The target is a BON domain-containing protein from Deinococcus psychrotolerans.

Target sequence: MPMGVVASVSDGWLTLSGQVEWQYQRNAAYNSVRFLSGAKNFTNLITLVSKPTSDDVQGRIQSALVRSAYVDASNITVNVKGDTVTLTGNVRSYMERDVIENAAWAAPGVLNVNDNVTVLD

Starting nanobody, numbered sequentially like the target: QVQLQESGGGLVQAGGSLRLSCAASGSVSSRDVMGWYRQAPGKEREFVATILGEVRPAYADSVKGRFTISRDNAKNTVYLQMNSLKPEDTAVYYCAVEIEVPGYPGPYEKYWGQGTQVTVSS

Modelled complex:
């Protein structure tokens, strides 16, 4: 039985969660709530019934890093094994390390993050 | 609707080079991340490379130093230059694009091409 979609609000942060079978259902859930008054921020954690593959997880993390203006993705190695992401490399600030670690946690299906990134002062 | 068409695959001797192309049509912009994945027979598909715009690439460790991803935003085309090819690079190579879902920030839909075969003989 597919799980329903749940919307929750905490401190102005609107979060959608649950599972759907197809991408169009995930999009529809977002569209039904995206203009609600009182929300400051929005996160869509709805997942598809199928388990994400490690290649897709790695690709999405790498894509998030290349999108970020705050990090140089070329110095970071992302390894995905099962539901665990291992990050290695060097950055110049704790903010950069936080951005990298957060990108890993945001990927679908990630349950553990081993953040071995070194901050060079 | 997004459509991706790969080309440039083929048979090549170990140590040789190939250049793959992937032309995108539909609603793909320079801000959408494009990338390459591959699947060898009997193995899981694996990430190869991704790029934002023309200048922000990232690579899997297994291909760093040998493969170069590039993108021509004017042609909406991404390329994969594959040098120093090894038999273990034999796979179907898939192009992908990550597009922000219309009307909200955050999650990205991934669209895939049909793939192009690369065979590296020893």
């Amino acid at each position: 039985m597919p799980m329903g979609v749940v919307a929750s609000v905490s401190d102005g942060w609107l979060t959608l969660s649950g599972q759907v079978e197809w991408q169009y259902q995930r999009n529809a859930a977002y569209n039904s709530v995206r203009f609600l008054s009182g929300a400051k921020n929005f996160t869509n954690l709805i997942t598809l019934v199928s388990k994400p593959t490690s290649d897709d997880v790695q690709g999405r993390i790498q894509s998030a890093l290349v999108r970020s203006a705050y990090v140089d993705a070329s110095n970071i190695t992302v390894n995905v094994k099962g539901d665990t992401v291992t990050l290695t490399g060097n950055v110049r600030s704790y903010m950069e390390r936080d951005v990298i670690e957060n990108a890993a946690w945001a990927a679908p299906g990630v349950l553990n993050v081993n953040d071995n990134v070194t901050v060079l002062d | 609707q997004v459509q991706l068409q790969e080309s440039g695959g083929g048979l090549v001797q170990a140590g040789g080079s190939l250049r793959l192309s992937c032309a995108a049509s539909g609603s793909v912009s320079s801000r959408d991340v494009m990338g390459w994945y591959r699947q060898a027979p009997g193995k899981e598909r694996e990430f190869v490379a991704t790029i934002l715009g023309e200048v922000r690439p990232a690579y899997a460790d297994s291909v760093k130093g040998r493969f170069t991803i590039s993108r021509d935003n004017a042609k909406n085309t991404v390329y994969l230059q594959m040098n120093s090819l090894k038999p273990e690079d034999t796979a179907v190579y898939y192009c992908a694009v990550e597009i922000e879902v219309p009307g909200y920030p955050g999650p990205y839909e991934k669209y895939w091409g049909q793939g192009t075969q690369v065979t590296v003989s020893s």

All structures and changes in binding described here were predicted by computation, not measured.

## Step 1: P57Q and E98D

With P57Q and E98D in place, the target was predicted to be engaged less well than by the starting nanobody, which remained the reference. In CDR2, P57 had only grazed target V66, while E98 in CDR3 had hydrogen-bonded to target S63 and formed a salt bridge with R67. The variant had no reliable pose. The shorter aspartate may have fallen short of those partners, but neither mutation was tested alone.

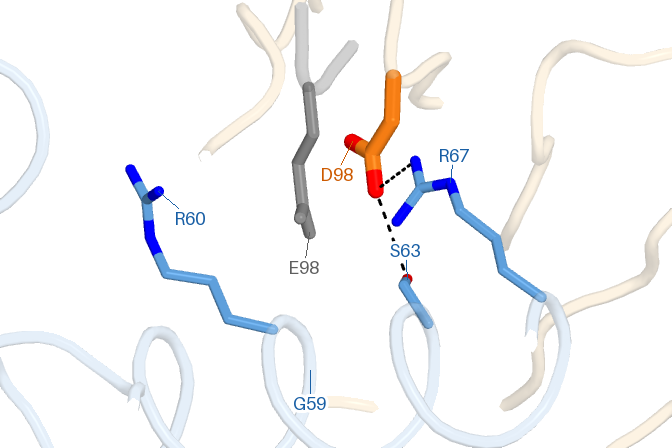
E98D near target G59, R60, S63 and R67, with the old side chain gray, the new one orange and target residues blue. Only one of the repeated predictions is pictured each time, with dashes for its possible hydrogen bonds; the text follows the consensus of the predictions, so the two can differ.

## Step 2: L52R

Taken alone, L52R gave weaker predicted binding than the reference and was dropped. L52 in CDR2 had packed against target V66 and R67. The variant could not be placed confidently, but arginine plausibly disfavored this site by bringing positive charge beside a valine and another arginine.

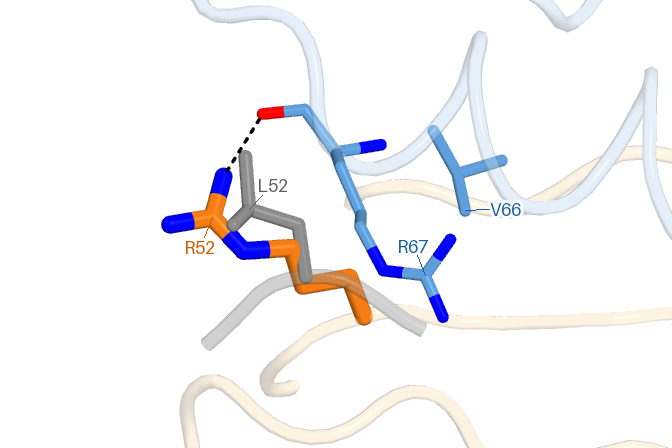
L52R with target V66 and R67.

## Step 3: P57A

Against the reference, P57A was computed to bind far more strongly, and it became the new reference. Alanine brushed target V66 as lightly as proline had, so direct contact did not explain the gain. The pose shifted, however, and removing proline's backbone constraint may have let CDR2 settle more favorably.

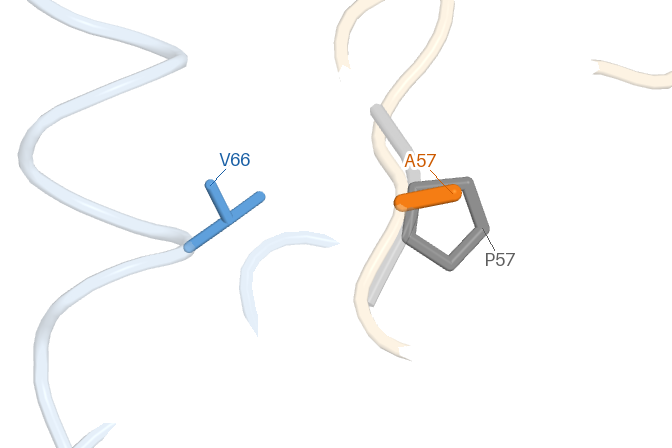
P57A with target V66.

## Step 4: V101M

In the model, V101M left the binder about as sticky toward the target as the reference, and it was not kept. Neither valine nor methionine at this CDR3 position made a lasting target contact, so the longer side chain apparently had nothing to grip.

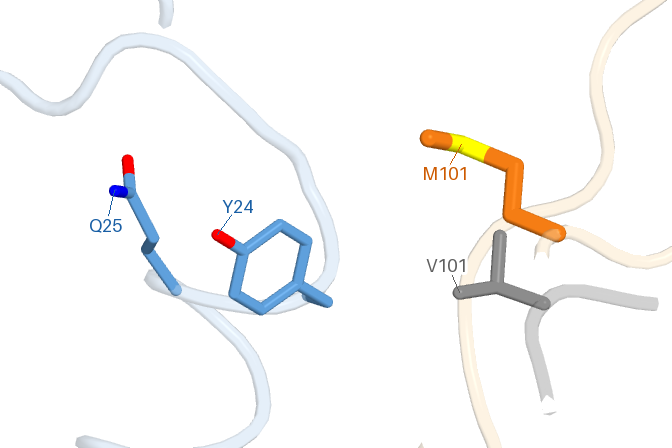
V101M with target Y24 and Q25.

## Step 5: R56T

With R56T in place, predicted engagement was far worse than for the reference, which stood. R56 in CDR2 had hydrogen-bonded to the backbone of target V66 and S68 and packed against V66. No dependable pose emerged with threonine, which probably lacked the reach to replace those bonds.

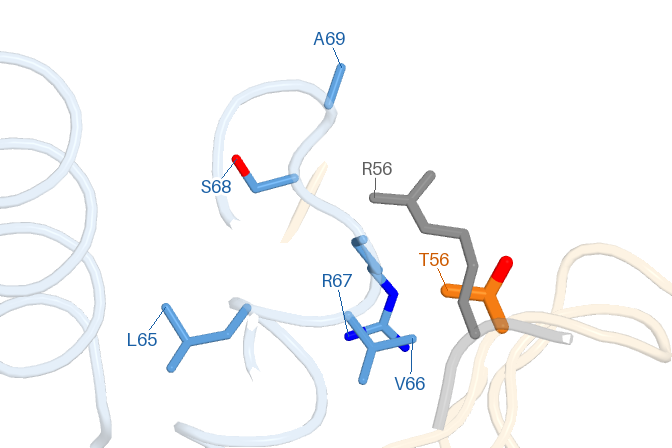
R56T with target L65, V66, R67, S68 and A69.

## Step 6: R56H and E98L

The variant carrying R56H and E98L was expected to bind far less tightly than the reference and was discarded. Its pose was uncertain. Histidine is shorter than the arginine that had reached the target backbone, and leucine can form neither E98's hydrogen bond to target S63 nor its salt bridge with R67. Either change could have caused the loss.

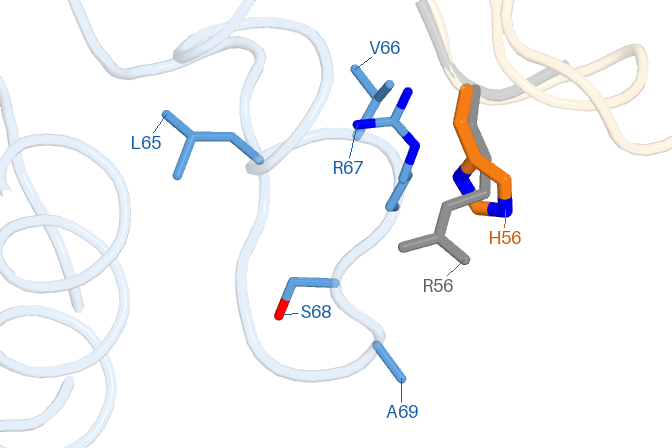
R56H, with the variant laid onto the earlier design's pose, beside target L65, V66, R67, S68 and A69.

## Step 7: Y104L and Y108H

Y104L with Y108H, compared with the reference, came out far weaker in predicted binding, and neither was kept. The pose moved, and CDR3 position 104 went from skimming target Y24 to packing against target F42. H108 retained the tyrosine's backbone hydrogen bond to target R60 and its packing on R67. These contacts did not reveal which mutation was costly.

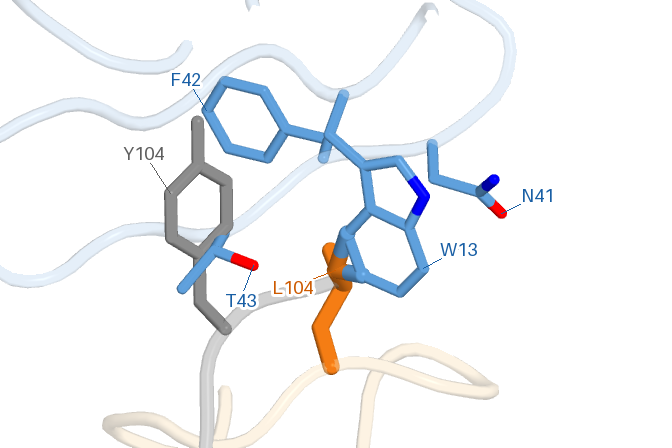
Y104L, with the old binder laid onto the new pose, beside target W13, N41, F42 and T43.

## Step 8: Y104F

Y104F made the binder neither more nor less sticky in the prediction, so the reference stayed. Tyrosine had only just reached target Y24, and phenylalanine made no persistent contact. The hydroxyl seemed to contribute little.

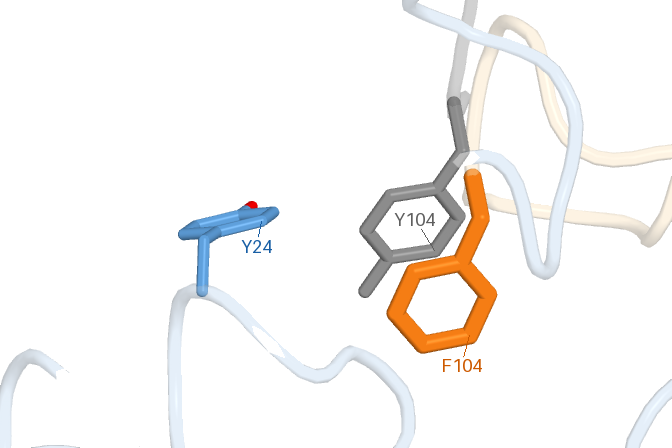
Y104F with target Y24.

## Step 9: A58N

With A58N in place, the target was modelled as far less well engaged than by the reference, and alanine was retained. A58 in CDR2 had packed against target Q62. Asparagine hydrogen-bonded to Q62 and packed on target V66, while binder V33 gained packing on V66 and binder E44 a hydrogen bond to target S54.

However, binder T50 lost its hydrogen bond to target S63 and its packing on Q62 and V66. The larger side chain probably disturbed this central fit, at a cost the new contacts could not repay.

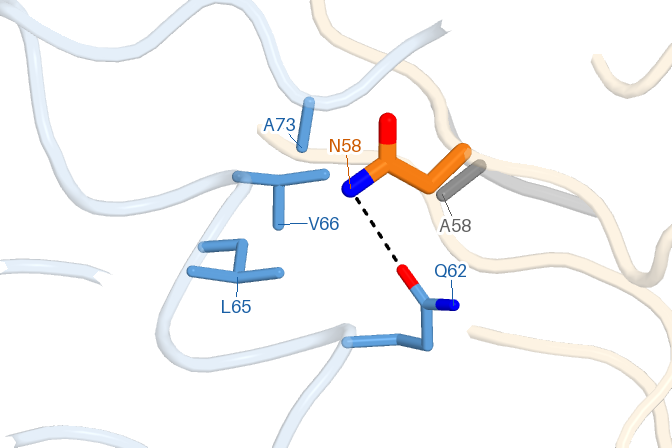
A58N with target Q62, L65, V66 and A73.

## Step 10: Y108F

On its own, Y108F was predicted to bind about as tightly as the reference and was not adopted. Phenylalanine preserved both the backbone hydrogen bond to target R60 and the packing on R67, neither of which appeared to need the hydroxyl.

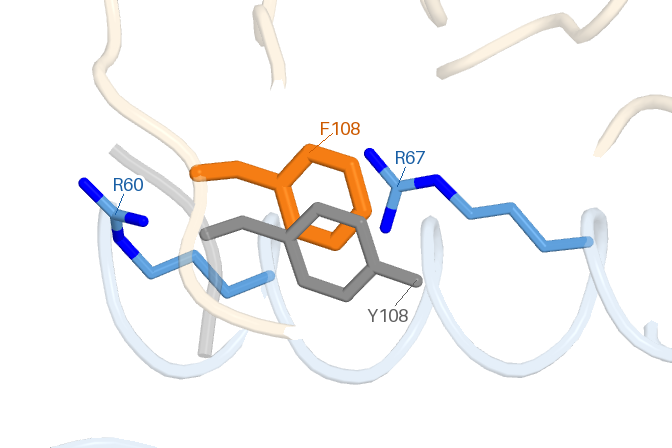
Y108F with target R60 and R67.

## Step 11: R56Y

Set against the reference, R56Y was far weaker in computed binding and was rejected. It yielded no trustworthy pose, like the threonine and histidine variants before it. Bulk alone apparently could not replace arginine, whose flexible chain and multiple hydrogen-bond donors suited the target backbone at V66 and S68.

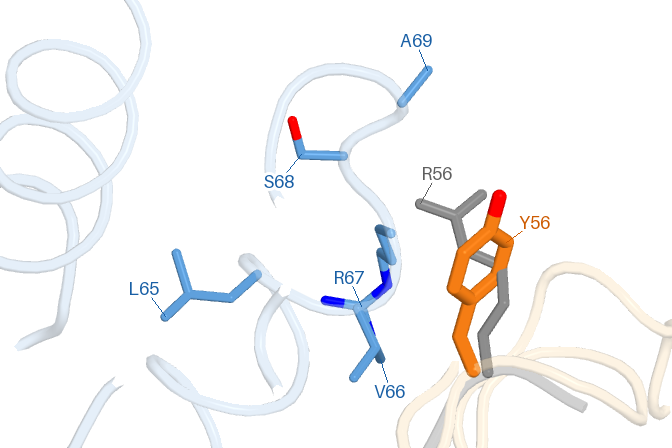
R56Y, with the variant laid onto the earlier design's pose, beside target L65, V66, R67, S68 and A69.

## Step 12: V33T

V33T left the binder's predicted stickiness about the same, and the reference was unchanged. V33 in CDR1 had packed against target S63 and R67. The similarly shaped threonine kept that packing and hydrogen-bonded to both, while binder T50 lost its packing on target V66. That loss, or the cost of shedding water from the hydroxyl, may have offset the new bonds.

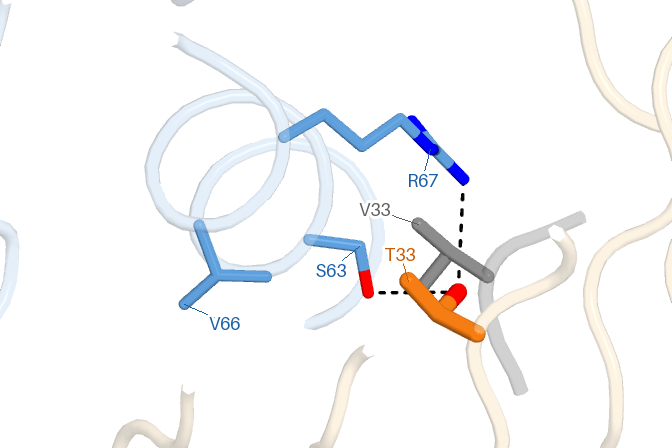
V33T with target S63, V66 and R67.

## Step 13: P107V

With P107V in place, the target was predicted to be engaged better, and this variant became the reference. Proline in CDR3 had packed against target W22 and Y24, whereas valine packed only against Y24. The contacts did not account for the improvement, though a less constrained loop backbone may have helped.

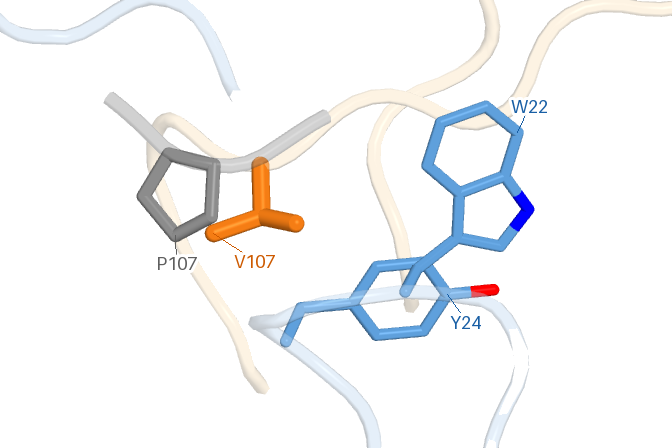
P107V with target W22 and Y24.

## Step 14: K110Y

By itself, K110Y was expected to bind far less tightly than the reference, so lysine stayed. K110 in CDR3 had formed a salt bridge with target D56, despite lying near the like-charged target R60. Tyrosine packed against R60 but gave up the bridge. Binder V33 also lost its packing on target S63, and framework Y37 and R45 lost theirs on target D55. The charge pair seemed to matter more than relief from repulsion.

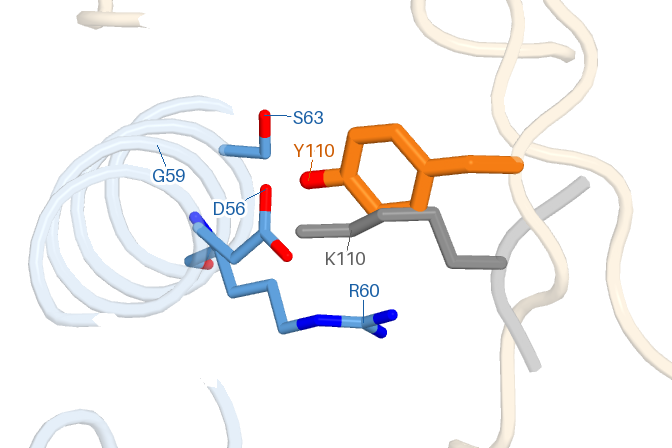
K110Y with target D56, G59, R60 and S63.

## Step 15: L52I

L52I and the reference were about equivalent in predicted binding, and leucine was kept. Isoleucine packed against the same target residues, V66 and R67, although binder R56 lost its packing on V66. The site appeared to tolerate either hydrophobic shape.

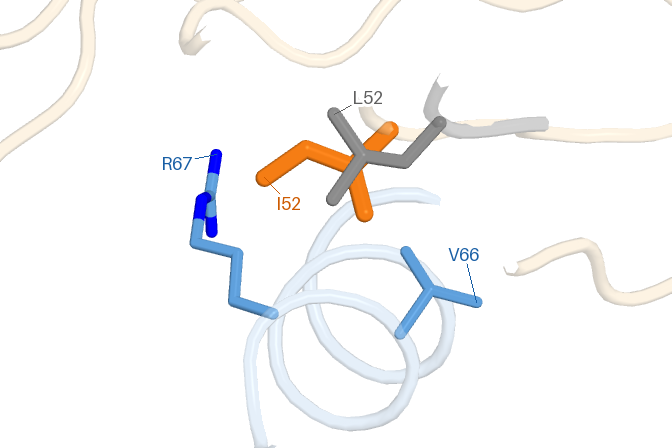
L52I with target V66 and R67.

## Step 16: L52F and Y104D

Together, L52F and Y104D rendered the binder stickier than the reference in the prediction, and both were carried forward. Phenylalanine packed against target V66 and R67 as leucine had, and binder V33 gained packing on V66. Position 104 had no stable target contact before or after. An aromatic face could suit valine and arginine well, but no variant separated its effect from that of Y104D.

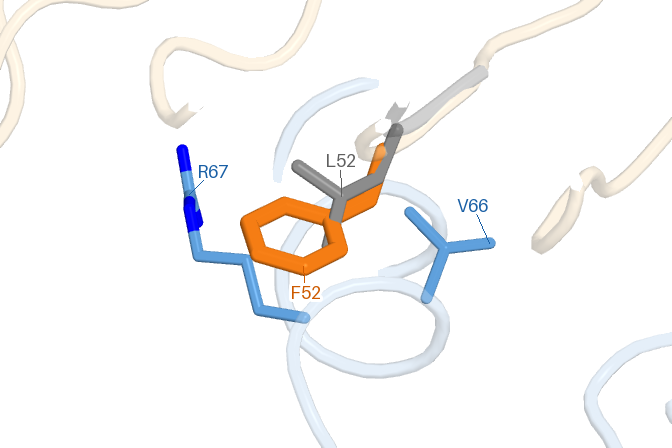
L52F with target V66 and R67.

## What the target wants from a binder

The best design combined P57A, P107V, L52F and Y104D. It had a confidently modelled interface and was predicted to bind far better than the starting nanobody.

Final sequence: QVQLQESGGGLVQAGGSLRLSCAASGSVSSRDVMGWYRQAPGKEREFVATIFGEVRAAYADSVKGRFTISRDNAKNTVYLQMNSLKPEDTAVYYCAVEIEVPGDPGVYEKYWGQGTQVTVSS

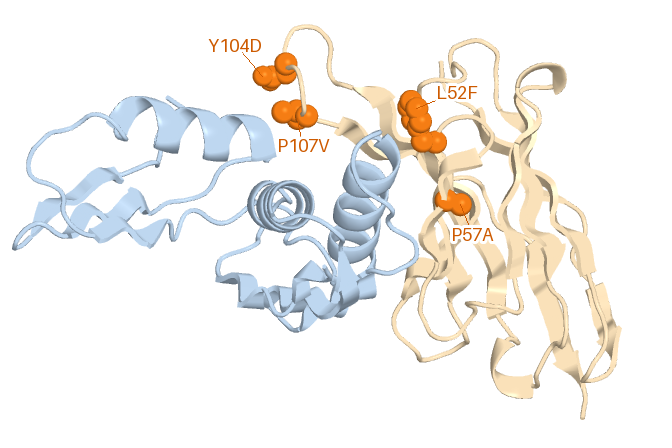
The final complex, with the target pale blue, the binder pale orange and side chains that differ from the start as orange spheres.

The predictions favored a binder fitted along the target's helical stretch from D55 to R67. Target V66 and R67 suited a hydrophobic residue at binder position 52, with phenylalanine in the best design. They also suited valine or threonine at 33, while R67 accepted tyrosine or phenylalanine at 108. Binder T50 and a small residue at 58 fitted against target Q62. Framework Y37, R45 and F47 covered the start of the helix and D61 met target T77, though none of these four was varied.

Among polar contacts, the predictions favored arginine at binder position 56, which finally bonded to the backbone of target V66 and R67, and lysine at 110 opposite target D56. Binder E98 linked target S63 and R67 and seemed worth keeping, although it was only changed alongside other mutations. Alanine at 57 and valine at 107 were preferred to proline.

The predictions argued against replacing binder R56 or K110, putting positive charge at 52, or enlarging 58 to asparagine. Extra hydrogen bonds brought no predicted gain when they came with lost contacts at binder T50.